User: The target is the HP domain of human villin-like protein. What site does this antibody Fv face?

Target: ATINGGLRREQLMHQAVEDLPEGVDPARREFYLSDSDFQDIFGKSKEEFYSMATWRQRQEKKQLGFF

Starting Fv: VH: EVQLVESGGGLVQPGGSLRLSCAASGFTFSNFAMNWVRQAPGKGLEWVGEIEYYKGRDTTHYAESVKGRFTISRDDSKNSLYLQMNSLKTEDTAVYYCARQHSNRPGFSDAEGGLGPWGQGTTVTVSS VL: DIVMTQTPLSLSVTPGQPASISCKSSQSLLDDNGLNYLNWVLQKPGQSPQRLIYEASNRASGVPDRFSGSGSGTDFTLKISRVEAEDVGVYYCMQDWDPPTFGQGTKLEIK

A model of the two together, with the target as the first chain:
């Protein structure tokens, strides 16, 4: 299994890179949210989000504090 | 190895239409957003548009210069990307490339960013 | 659109000598994670474009280490430490922060 779905939003949002939990890829920190938290925050599933063009993904992350 | 092969280019008069194809192999086509980029003779690269891949919802985005005239589509069962070009203008004369977009989705093998790989291109000439 | 400006537009370089190409973006390409969404693409004569550098400084697979990218925010540089004959072609910077846009290209020739 991957290291997804186990971290709380306060461990990931608005954190400097050096403050992120060990093993987290800073460029995809949103990936480590639980599926339910991801849906709540982004308004869509991880599957739908990652199917978007990468520039659109970045725009949403910027608006939501994951950038 | 990943391959992209464009076809369908040719000579067409202004106001005409042409449909380009891009055949993909060597990767799971249905898991990647795809792009069209063009290059006018002696000029630089210009992004034309892209298509996403979520479960039969083929969301597209276009450069302003082609919006309303060009339509990108895909057929995942044929591993094929298409560009329908209508109301062609002489400034649409170019070599047209398809390119795969980098995936951020975990588990995909593409660790490199940006656009790539690219196809060999197909030439469209719009001339009277 | 994010405007990408390259300088110079043309270089003529003696083999074995270094080359440097500048790319400036009309807005920052830097994210909070320290990544810059700036790419370099090489188009050799008669060929399609190919990846060279991604995320400002990472070489794509198969790219020799004489190529290096640097810079951050709005100012980026591609350097070739020792130009070889096979390096001729047109170099483009490309941003993918927004819908992709390219610089005008820099043509590298051997003299």

Model: A mostly helical surface with adjoining loops, mixing aromatic and charged side chains. Every structure and outcome here is a computed prediction, not a measurement. Numbering is sequential along each chain, and residues without a heavy-chain or light-chain label are the target's.

User: What do heavy-chain Y54K and light-chain D31A do?

Model: The tyrosine lies against Glu47, Glu48 and Ser51, the aspartate against Phe67. This mutant is predicted to be severely damaging. No reliable pose emerges, so contacts cannot explain why.

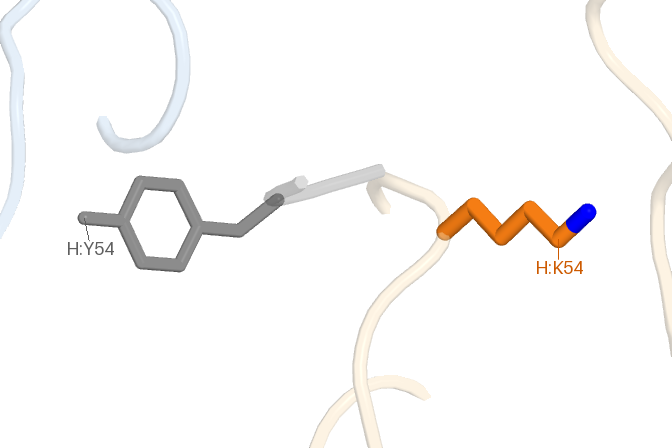
Heavy-chain Y54K, old side chain gray and new orange, with no target residue (blue in other close-ups) near enough to draw. Dashes in these pictures mark polar contacts in a single prediction; the text follows the consensus of the predictions, so the two can differ.

User: And light-chain Y37D and W97Y?

Model: Both original rings touch Phe67, and the tyrosine also meets Arg58. The pair probably underperforms in silico. The aspartate forms a salt bridge with Arg58 and the new tyrosine hydrogen-bonds to Lys62, but heavy-chain Glu50 loses Trp55, which may outweigh those gains.

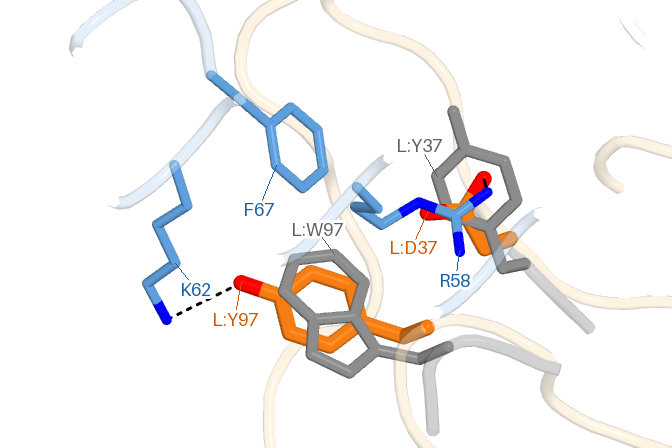
Light-chain W97Y and Y37D with Arg58, Lys62 and Phe67.

User: What about heavy-chain Y53K and R105N?

Model: The tyrosine touches Ser51 and hydrogen-bonds to Tyr50's backbone; the arginine rests on Glu47 and Tyr50. The mutant is predicted to be advantageous and becomes the running best. In a shifted pose, the lysine's backbone bonds to Ser51's, the asparagine keeps Tyr50, and light-chain Asp32 pairs with Lys62. The new seating may explain the gain, though neither mutation is isolated.

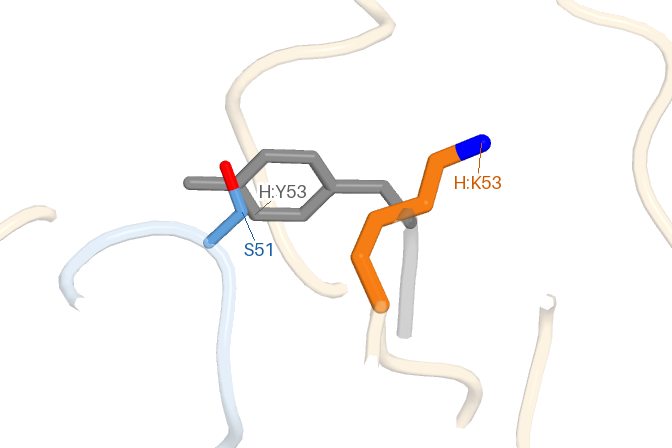
Heavy-chain Y53K beside Ser51.

User: From there, heavy-chain K53Y with light-chain D98G?

Model: The lysine has that Ser51 bond, and the aspartate a salt bridge to Arg58. This combination underperforms in silico. The pose moves, the tyrosine returns to Tyr50's backbone, and glycine only grazes Trp55 and Gln59. Either lost interaction could be responsible.

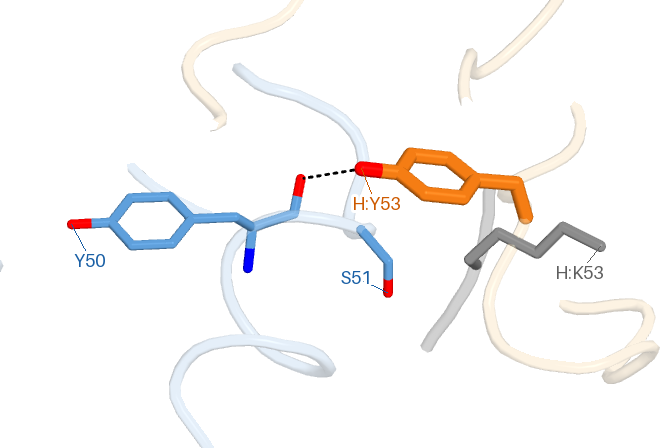
Heavy-chain K53Y with Tyr50 and Ser51.

User: How do heavy-chain N31K and F108Y fare?

Model: The asparagine's backbone bonds to Ser51, and the phenylalanine touches Glu47. The changes are predicted to be tolerated, without displacing the running best. Lysine keeps the bond, which needs no particular side chain. Tyrosine finds no lasting contact, suggesting that the Glu47 contact matters little here.

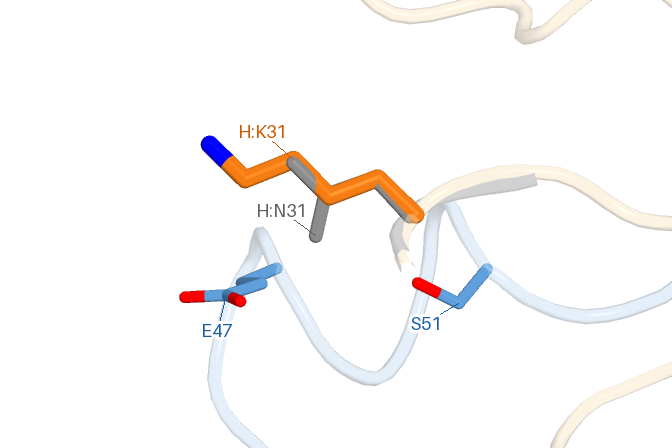
Heavy-chain N31K near Glu47 and Ser51.

User: Light-chain L35W and W97D?

Model: The leucine touches Ala27; the tryptophan lies against Arg58 and bonds to it through its backbone. The predicted effect is damaging. The Ala27 contact and backbone bond survive, and aspartate adds a salt bridge to Arg58. However, light-chain Asp32 loses Lys62, and light-chain Asn33 loses bonds to Pro26 and Phe66, perhaps costing more than the bridge returns.

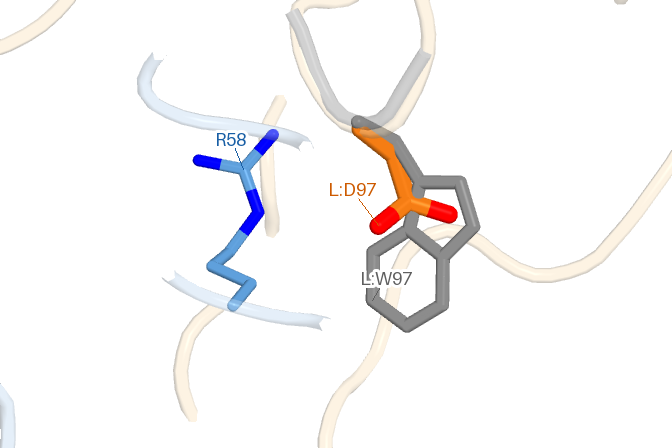
Light-chain W97D beside Arg58.

User: What happens with light-chain Y37E and D98M?

Model: The tyrosine contacts Thr54 and Arg58, and the aspartate pairs with Arg58. In silico this mutant is level with the running best, which stays. Methionine makes little contact, but glutamate now bridges to Arg58, so one acid plausibly stands in for another.

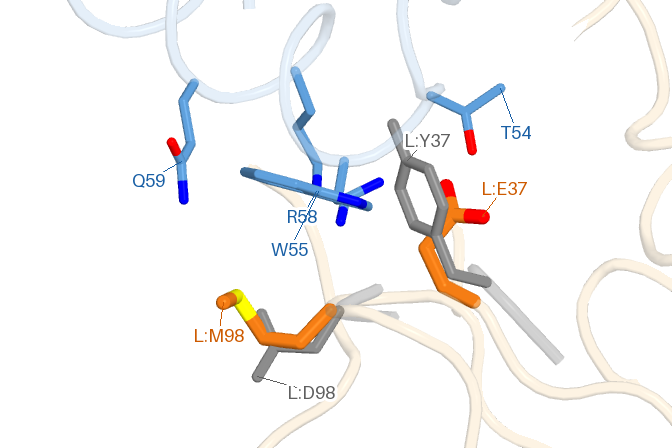
Light-chain Y37E and D98M with Thr54, Trp55, Arg58 and Gln59.

User: And heavy-chain E50L with light-chain D96H?

Model: The glutamate hydrogen-bonds to Trp55, while the aspartate just brushes Thr54. The pair is predicted to be tolerated but is not kept. Leucine settles against Ala53 and Trp55, and histidine bonds to Thr54. Heavy-chain Glu52 loses Met52 and Ala53, so gains and losses may cancel.

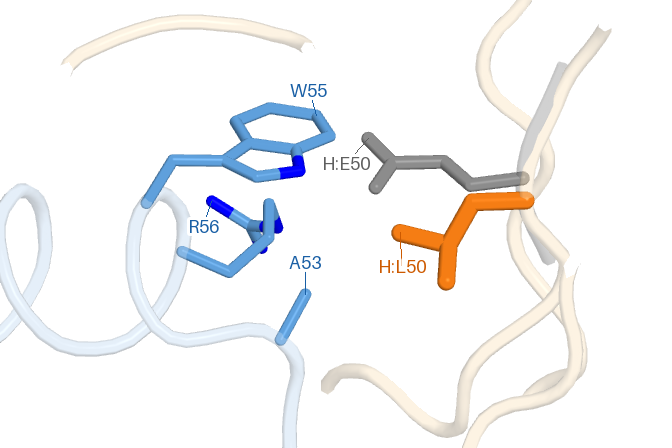
Heavy-chain E50L with Ala53, Trp55 and Arg56.

User: What about heavy-chain P106L with light-chain N33F?

Model: The proline rests on Arg28 and Phe31. The asparagine hydrogen-bonds to Arg29 and the backbones of Pro26, Phe66 and Phe67. Replacing them is predicted to be damaging. Leucine retains only Phe31, and phenylalanine only touches Phe67. A phenyl ring cannot reproduce an amide's hydrogen bonds, a likely cause, though losing proline may contribute.

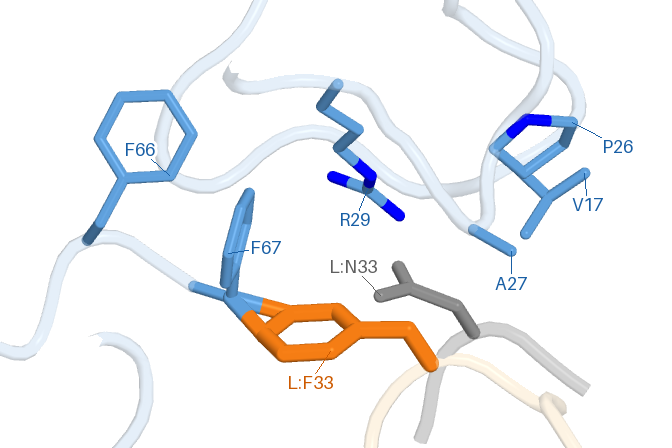
Light-chain N33F among Pro26, Arg29, Phe66 and Phe67.

User: Heavy-chain Q101E and N104G?

Model: The glutamine touches Ala53 and bonds to Thr54; the asparagine touches Tyr50 and bonds to Arg28 and Gln57. The prediction is neutral, and the running best stands. Glutamate preserves the Thr54 bonds. Glycine gives up most contact, but heavy-chain Ser103 gains a backbone bond to Gln57, possibly compensating.

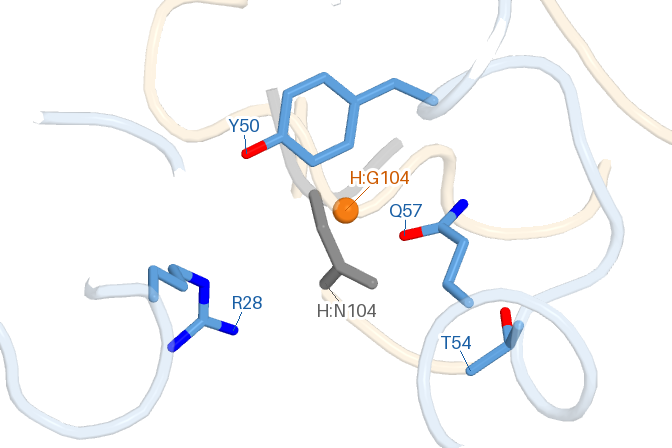
Heavy-chain N104G with Arg28, Tyr50, Thr54 and Gln57.

User: How about heavy-chain N105W and G107Y?

Model: The asparagine touches only Tyr50, and the glycine has no stable partner. This mutant outperforms the running best in silico and replaces it. Tryptophan spans Phe31, Lys46, Glu47 and Tyr50, while tyrosine makes no consistent contact. The broad indole probably suits this patch of rings and long side chains. Heavy-chain Ala33 also gains a backbone bond with Ser51.

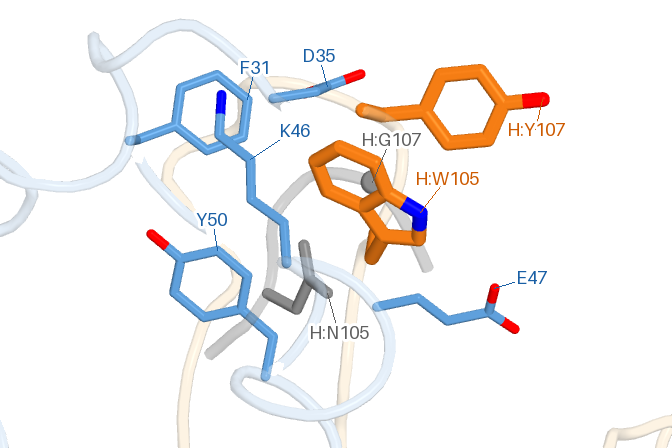
Heavy-chain N105W and G107Y with Phe31, Lys46, Glu47 and Tyr50.

User: Then heavy-chain N31I and W105N?

Model: The asparagine skims Glu47, Glu48 and Ser51, and the tryptophan covers the patch just described. Together the mutations are predicted to be damaging. The pose shifts, isoleucine hardly engages, and the new asparagine reaches only Tyr50. Losing the indole's coverage is the likelier cause.

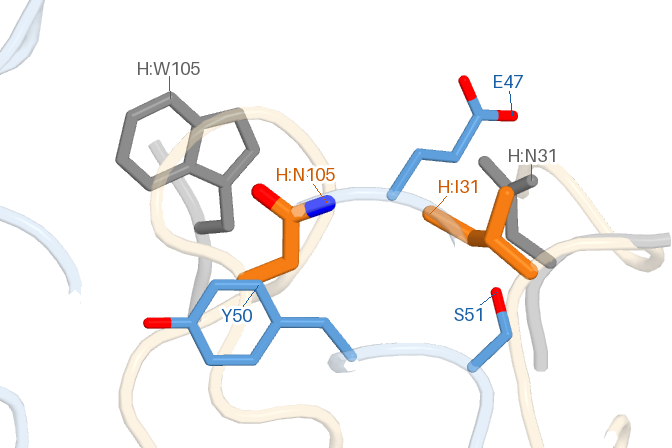
Heavy-chain W105N and N31I with Glu47, Tyr50 and Ser51.

User: What do heavy-chain F32R and F108E do?

Model: The first phenylalanine touches Ser51; the second now meets Arg28, Phe31 and Tyr32. The mutant underperforms in silico. Neither charged replacement holds a contact, and heavy-chain Ala33 loses its Ser51 bond. Charged groups may be poor substitutes for ring packing here.

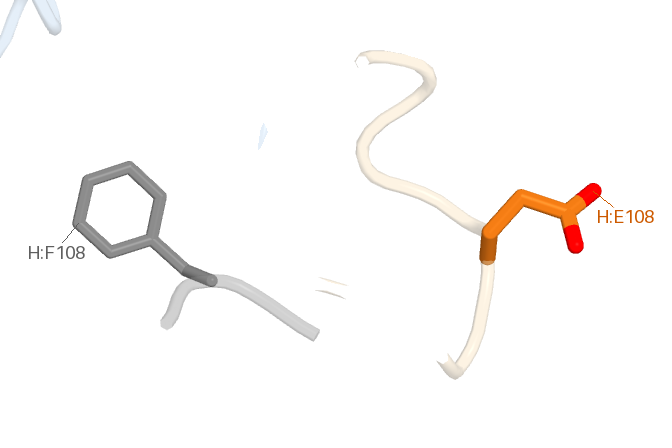
Heavy-chain F108E, with no target residue near enough to draw.

User: And heavy-chain S103W with F108L?

Model: The serine bonds to Tyr50's backbone, and the phenylalanine touches Arg28, Phe31 and Tyr32. This pair is predicted to be slightly damaging. Tryptophan leans on Tyr50, leucine has no steady partner, and heavy-chain Ala33 again loses Ser51. The added packing may partly offset the losses.

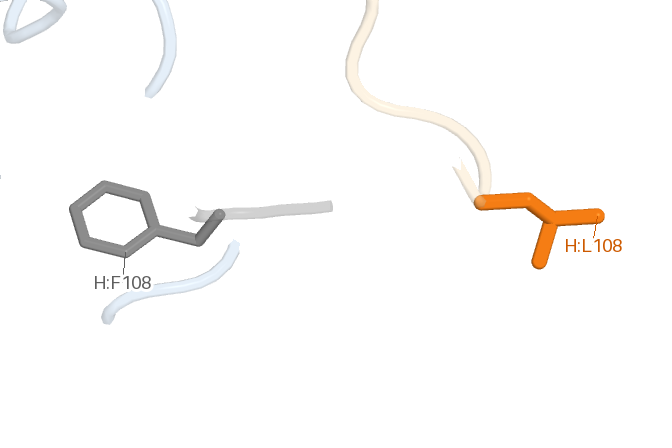
Heavy-chain F108L, with no target residue close enough to show.

User: Heavy-chain N31I and H102G?

Model: The asparagine only skims Glu47, Glu48 and Ser51, and the histidine grazes Tyr50. The mutant slightly outperforms in silico and becomes the running best. Isoleucine now packs against those three residues. Glycine scarcely touches the target, but heavy-chain Asn104 gains bonds to Tyr50's backbone and Gln57, while heavy-chain Phe108 loses Arg28 and Phe31. Glycine's flexibility may let the loop resettle, though the credit cannot be divided.

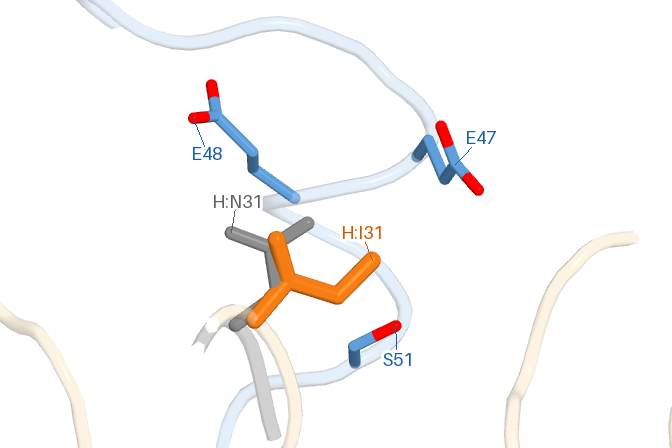
Heavy-chain N31I with Glu47, Glu48 and Ser51.

User: Which design is best overall?

Model: The one carrying heavy-chain N31I, Y53K, H102G, R105W and G107Y, with the light chain unchanged. It far outperforms the start in silico, and its interface is confidently predicted.

Final Fv: VH: EVQLVESGGGLVQPGGSLRLSCAASGFTFSIFAMNWVRQAPGKGLEWVGEIEKYKGRDTTHYAESVKGRFTISRDDSKNSLYLQMNSLKTEDTAVYYCARQGSNWPYFSDAEGGLGPWGQGTTVTVSS VL: DIVMTQTPLSLSVTPGQPASISCKSSQSLLDDNGLNYLNWVLQKPGQSPQRLIYEASNRASGVPDRFSGSGSGTDFTLKISRVEAEDVGVYYCMQDWDPPTFGQGTKLEIK

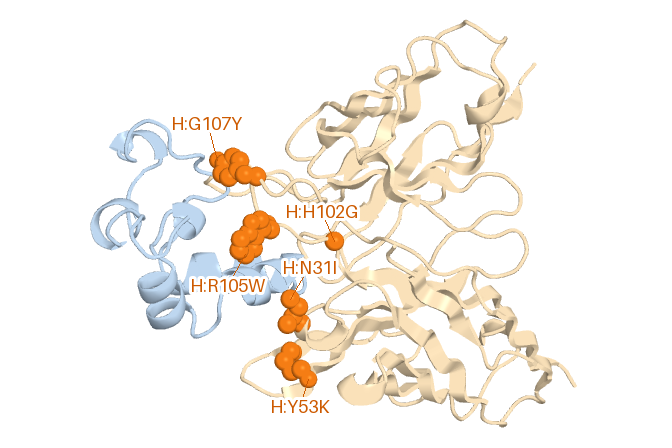
The final complex, target pale blue and binder pale orange, with side chains that differ from the start as orange spheres.

User: So what does this target want from a binder?

Model: The predictions favor a large aromatic at heavy-chain 105, covering Phe31, Lys46, Glu47 and Tyr50, with heavy-chain Pro106 and Tyr107 alongside. They favor backbone pairing with Tyr50 and Ser51, supplied by heavy-chain Asn104 and Ala33, and nonpolar packing from heavy-chain Ile31 and Phe32. Heavy-chain Glu52 pairs with Arg56, while Trp55 accepts glutamate or leucine at heavy-chain 50.

They also favor a small hydrogen-bonding side chain at light-chain 33, and an acid near Arg58, here light-chain Asp98, supported by light-chain Tyr37 and Trp97.

Because the mutations come in pairs, the warnings are inferences: avoid shrinking heavy-chain Trp105, placing a nonpolar ring at light-chain 33, or trading the rings at heavy-chain 32, 54 and 108 or light-chain 97 for charges. An extra salt bridge does not appear to repay lost packing and hydrogen bonds.